The target was a phage tail assembly chaperone from Hyphomicrobiales, of the family called E, or 41 or 14; the sequence used may be just one domain of the protein.

Target sequence: MTDTAIVAKLSRSYTVAGNEVDSISFRVPKLADLLDVERAAIVAGIQGSHGMTALMIAQLSDATMSEIGEFSMADYATCDRAISPFMKTAEGGGGG

Starting design, a 94-residue minibinder: SARAEAYFSPDREVRQGALRRTREAYRDPEEFRRRMREFGEEVRRRKAEDLEELFYLADIAKGIAALLSAQERGDRERFERTVDKLEEVLARRA

Co-folded model of the target and the binder:
Amino acid sequence: MTDTAIVAKLSRSYTVAGNEVDSISFRVPKLADLLDVERAAIVAGIQGSHGMTALMIAQLSDATMSEIGEFSMADYATCDRAISPFMKTAEGGGGG
Amino acid sequence: SARAEAYFSPDREVRQGALRRTREAYRDPEEFRRRMREFGEEVRRRKAEDLEELFYLADIAKGIAALLSAQERGDRERFERTVDKLEEVLARRA
Repeated sequence: MTDTAIVAKLSRSYTVAGNEVDSISFRVPKLADLLDVERAAIVAGIQGSHGMTALMIAQLSDATMSEIGEFSMADYATCDRAISPFMKTAEGGGGG
Repeated sequence: SARAEAYFSPDREVRQGALRRTREAYRDPEEFRRRMREFGEEVRRRKAEDLEELFYLADIAKGIAALLSAQERGDRERFERTVDKLEEVLARRA
């Protein structure tokens, strides 16, 4: 299955990019996305794996960090689980 | 630095001036990278006191990274979109 959309179904509705949503769609990650996230983490001084995962969720979706910050821990974990299979590298770049 | 503090000014005209100079620096990679370095240092200096502020500063950091990436790749359209989005983020807590 080649060009499959990555979707995380959330337990409730949130405001994302001005819309009420109960799911988040993600792009399939590229190396460039990971490199942008790593640079953002350096700029922000973020070193924790959850911070890195949140940055990657924001990178791959329409959600801002501020919007993701409103997600329940369960819904954040759902996002992490949705993208994790696509983040496997020889390095720990996906964070999540 | 005073130059980097302008991005965070409560005065909209001061913030807009900093963003205009950022756009102008696009064609001068040395000046552009210096501006982004100073901007990033200011983000780090502003240590968040709560999660809302942490995510605000993280969104700004994402903006800085995206500007650097777009300029390095010569992607002017992405660069301009990123400046516009950064304007919106900076205004949230000004």

The site on the target was mostly helical. One stretch ran from A32 through the charged D36 and R39 to the nonpolar A40, I42, V43 and A44, then into a loop at G45 and I46. Another comprised L55, A58 and Q59, the loop residues A63 and T64, and then M65, S66 and G69. The binder met this surface mainly with helix 4, assisted by helices 3 and 5. All structures and outcomes described here came from computational prediction, and none was measured in an experiment.

The first step, F55Y in binder helix 4, was predicted to bind more weakly than the start. Both rings lay against target M65, S66 and G69, although binder R44 lost its hydrogen bond to the backbone of target I42. The added hydroxyl may have been awkward to accommodate, but the local contacts showed no clear cause.

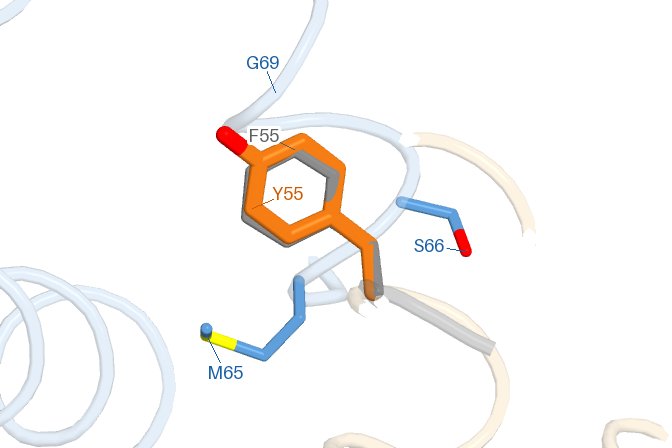
F55Y beside target M65, S66 and G69, with the old side chain in gray, the new one in orange and target residues in blue. The close-ups each come from a single predicted structure, whose polar contacts are dashed; a bond that most other predictions lack is treated as absent in the text.

With A58N/A65P/R78S, predicted binding was far weaker, and the binder could not be placed reliably. Binder A58 had rested on target M65, and binder A65 on target R39 and A40, while R78 had no lasting contact. Proline tends to disrupt a helix and asparagine brings polarity to a greasy contact, so either was a plausible culprit.

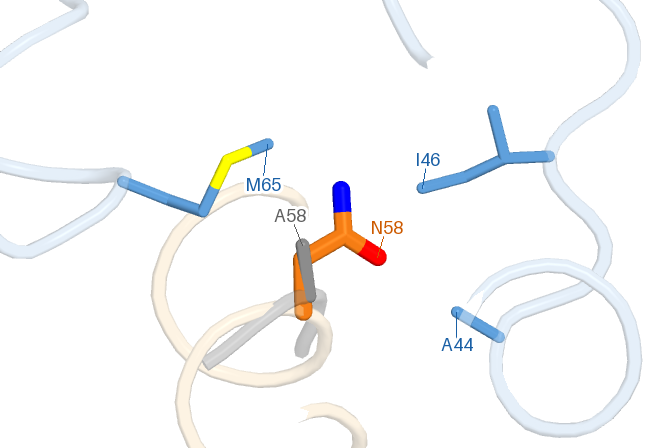
A58N with target A44, I46 and M65.

G40N, in helix 3, left predicted binding about the same and was not kept. Asparagine settled against target V43, which glycine had only grazed. Nearby packing shifted and binder R44 lost its hydrogen bonds to the target backbone, so gains and losses may have cancelled.

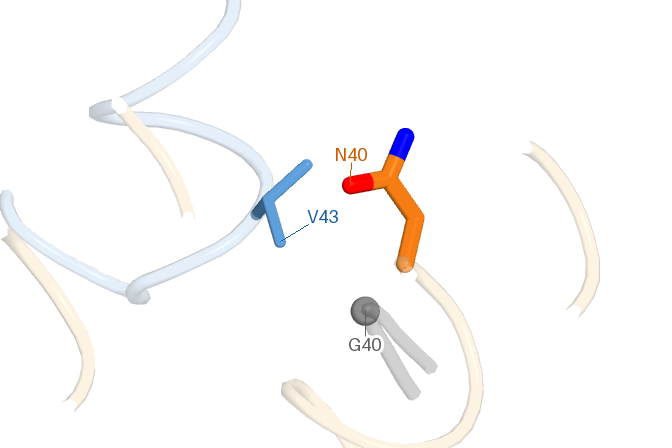
G40N next to target V43.

D59S, in helix 4, was expected to hurt greatly, and it left no trustworthy bound structure. The aspartate had sat against target T64 and M65, hydrogen bonding to the backbone of M65 and S66 and to the S66 side chain. Those residues begin a helix, where exposed backbone NH groups welcome a negative charge. Serine, shorter and neutral, probably could not fill that role.

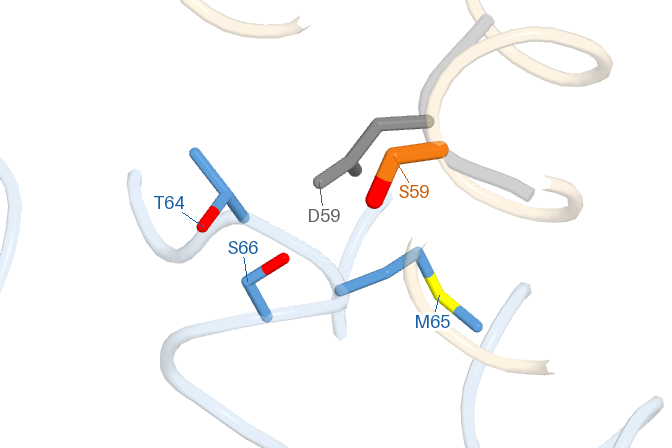
D59S with target T64, M65 and S66.

A61Y/I64L/L68Q was expected to make a far weaker binder, again with no dependable placement. These helix 4 positions had formed a nonpolar strip: A61 against target V43 and A44, I64 against target V43, and L68 along target R39. Added bulk, altered shape or new polarity could each have spoiled the fit, and this step could not separate them.

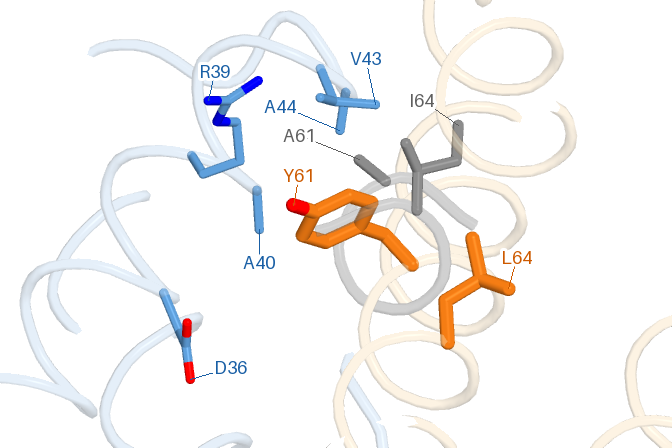
A61Y and I64L among target D36, R39, A40, V43 and A44.

The next step, E72Q/R73S/R78L, was predicted to diminish binding. Binder E72 had formed a salt bridge with target R39, and R73 had brushed target A32 and D36. None of the new side chains held a contact, and binder R44 and I64 also lost interactions with target V43, despite some new packing nearby. Removing charges that complemented the target was a likely cause, though no mutation was isolated.

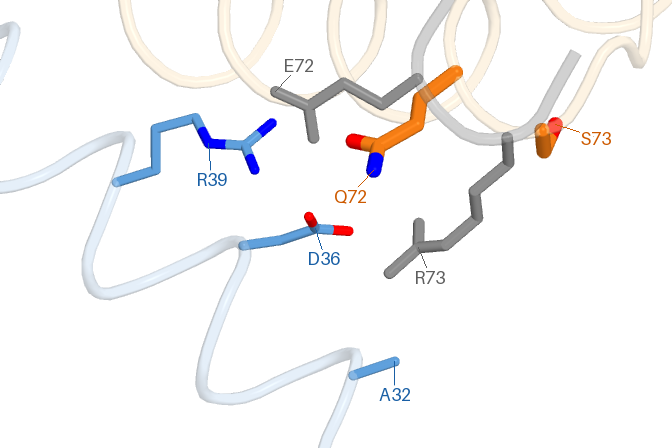
E72Q and R73S near target A32, D36 and R39.

Predicted binding became far weaker with S69E, which gave no reliable complex. The small helix 4 serine had been just within reach of target D36 and R39. Glutamate might seem a good partner for the arginine, but it may have been too long for the space or repelled by the aspartate.

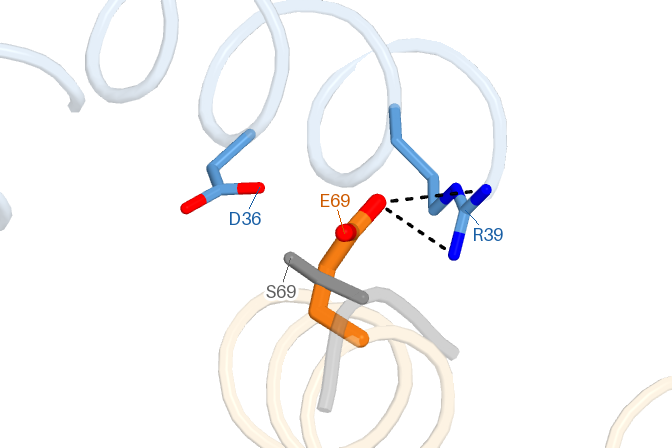
S69E beside target D36 and R39.

A58L was predicted to bind more tightly, and it replaced the start as the best design so far. From helix 4, alanine had reached only target M65, whereas leucine kept that contact and extended to target I46. Spanning these hydrophobic side chains probably buried more nonpolar surface, a job poorly suited to the similarly sized but polar asparagine tried earlier.

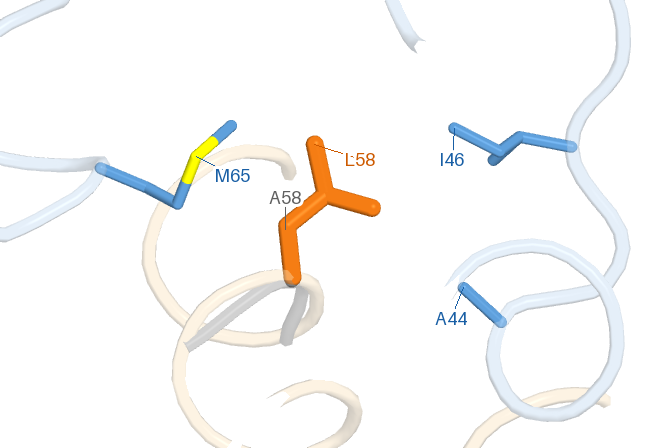
A58L with target A44, I46 and M65.

Added to that design, Y56F/R73K/A91E was expected to hurt and was dropped. Binder R73 had by now formed a salt bridge with target D36, which lysine gave up for a glancing contact with target A32. Either ring at binder position 56 only skimmed target S66, and position 91 stayed off the interface. The lost bridge was the most visible explanation, though an unproven one.

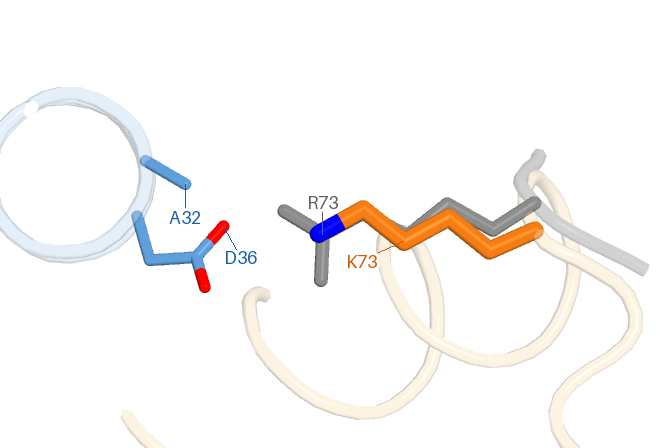
R73K near target A32 and D36.

R44V/A65S/L68V was predicted to bind far more weakly. Binder R44 had hydrogen bonded to the backbone of target I42 and V43 and lain across target V43, A44 and G45, which valine scarcely reached. Binder S65 gained hydrogen bonds to target D36 and R39, and V68 still met target R39. The blame could not be assigned, but new hydrogen bonds need not be a net gain, since polar groups must shed water to form them.

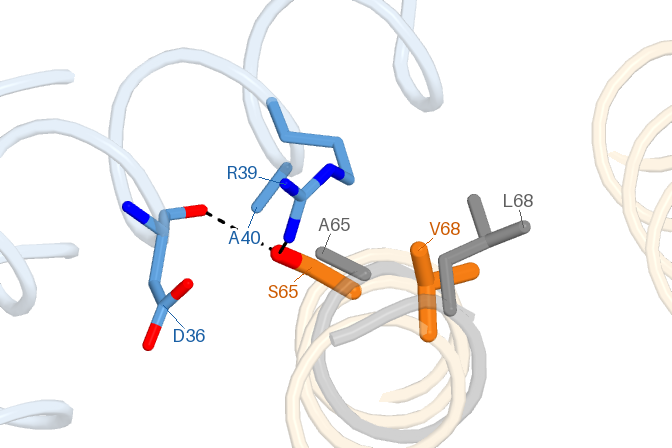
A65S and L68V with target D36, R39 and A40.

K62R, in helix 4, was predicted to boost binding and joined A58L in the best design so far. Arginine preserved the lysine's contacts with target L55, A58 and M65 and added a hydrogen bond to the backbone of target A58. With the charge unchanged, the benefit plausibly came from the reach and hydrogen-bonding geometry of the guanidinium group.

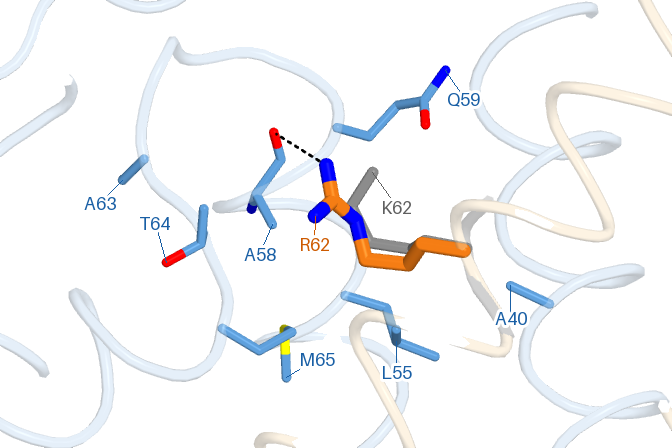
K62R among target residues including L55, A58, Q59 and M65.

T22V/L51P/Y56F was expected to help, and all three mutations were carried forward. Binder positions 22 and 51, in helices 2 and 4, had no persistent target contact, and position 56 stayed at the fringe of target S66. Elsewhere, binder K47 came to rest on target I46, while R44 lost its hydrogen bond to target I42. A small adjustment of the binder's helices was possible, but the mutated residues' contacts did not explain the gain.

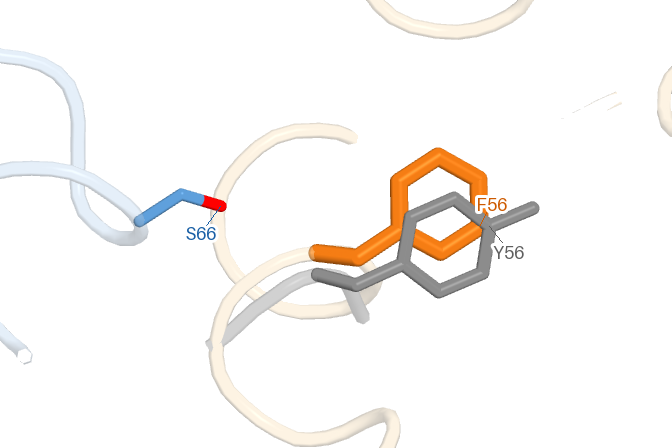
Y56F next to target S66.

D59L was expected to give a far weaker binder, and no credible bound arrangement emerged. Leucine is close to aspartate in shape, but its side chain cannot hydrogen bond to target M65 or S66. Taken with D59S, this suggested that neither bulk nor a small polar group could stand in for the carboxylate.

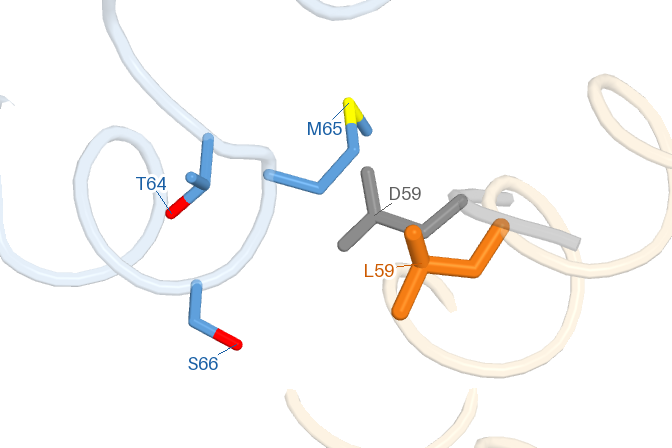
D59L with target T64, M65 and S66.

A2E/R35Y/I64V made little difference to predicted binding and was set aside. Binder positions 2 and 35, in helices 1 and 3, did not engage the target. Valine at position 64 met target V43 as isoleucine had, so the smaller branched side chain appeared sufficient.

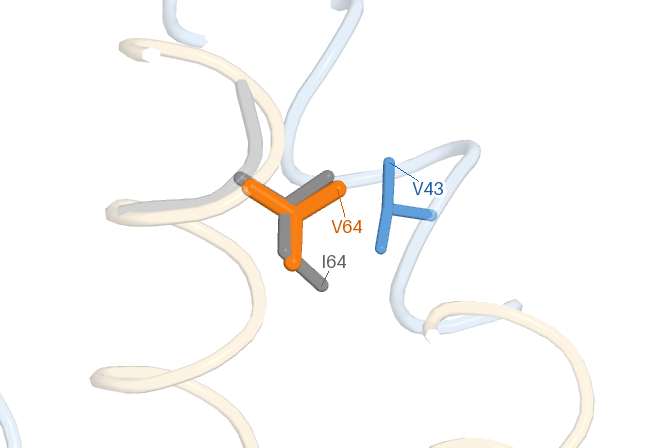
I64V beside target V43.

After S69T, predicted binding was essentially unchanged, and serine stayed. Threonine turned faint contacts with target D36 and R39 into hydrogen bonds, which perhaps only repaid the cost of displacing water. The position thus accepted a small neutral side chain where it had not accepted glutamate.

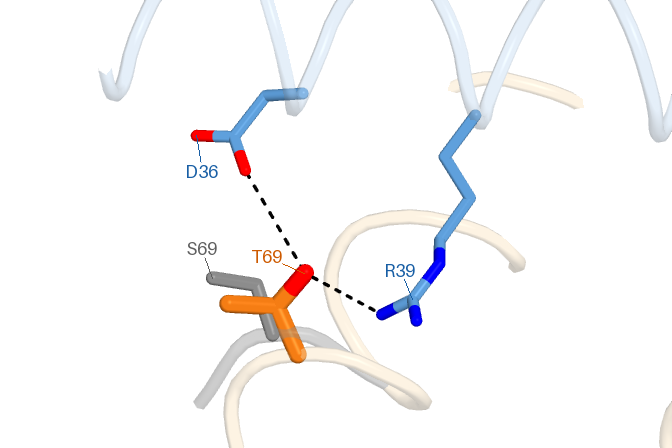
S69T beside target D36 and R39.

R44K, in helix 3, was predicted to bind about as well as the best design so far and was not adopted. Lysine remained against target V43 and A44 but lost the hydrogen bond to the V43 backbone and the contact with target G45. Those interactions apparently contributed little.

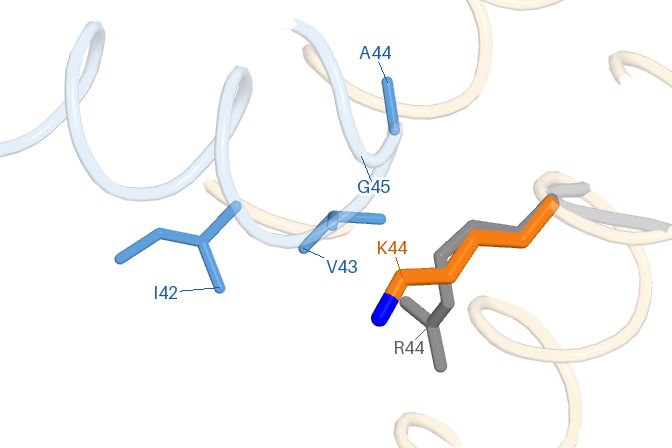
R44K with target I42, V43, A44 and G45.

R44Q was likewise expected to be neutral, so arginine remained. Glutamine hydrogen bonded to the backbone of target I42 and V43 and lay against target A44 and G45. Positive charge therefore seemed unnecessary here. What arginine, lysine and glutamine shared was a reach that valine lacked.

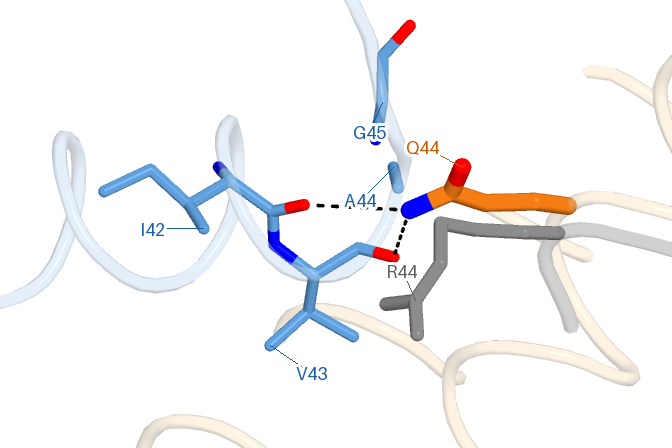
R44Q with target I42, V43, A44 and G45.

A61Y on its own was predicted to diminish binding sharply. Tyrosine kept the alanine's contact with target V43 but not with A44, while binder R44 and K47 parted from target G45 and I46, respectively. The large ring probably wedged the surfaces apart, and it may have been enough to account for the earlier result with A61Y/I64L/L68Q.

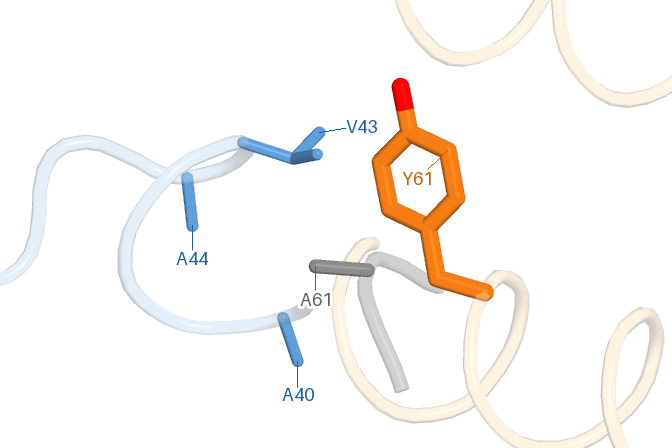
A61Y among target A40, V43 and A44.

The best design overall carried T22V/L51P/Y56F/A58L/K62R. It was predicted to bind far more tightly than the start, with a confidently modelled interface.

Final sequence: SARAEAYFSPDREVRQGALRRVREAYRDPEEFRRRMREFGEEVRRRKAEDPEELFFLLDIARGIAALLSAQERGDRERFERTVDKLEEVLARRA

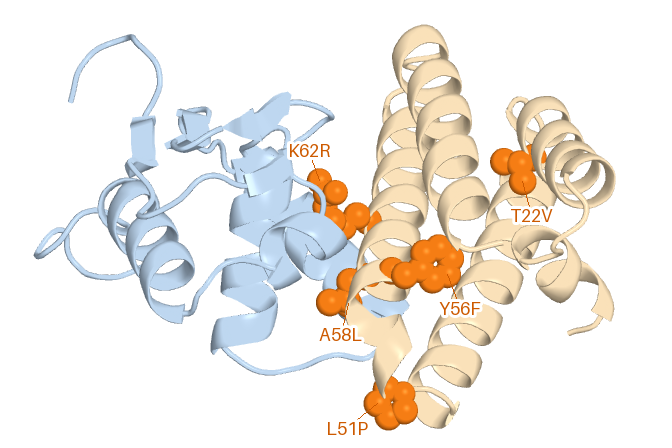
The final complex, with the target in pale blue, the binder in pale orange and side chains that differ from the start as orange spheres.

For this target, the predictions favored an interface carried by binder helix 4. Its key features were aspartate at position 59 to cap the target helix at M65 and S66, leucine at 58 to span target I46 and M65, and arginine at 62 to lie over target L55 and M65 while bonding to the backbone of target A58. Phenylalanine was preferred to tyrosine at binder position 55, and a small alanine fitted position 61, against target V43 and A44. On the less certain evidence of combined mutations, the predictions also favored keeping binder A65 and L68, a branched nonpolar residue at 64, and E72 and R73 opposite target R39 and D36. Binder position 44 accepted several long polar side chains, and position 69 accepted serine or threonine. The changes to avoid were loss of the carboxylate at 59, a bulky ring at 61, glutamate at 69 and, probably, proline in the middle of the binding helix.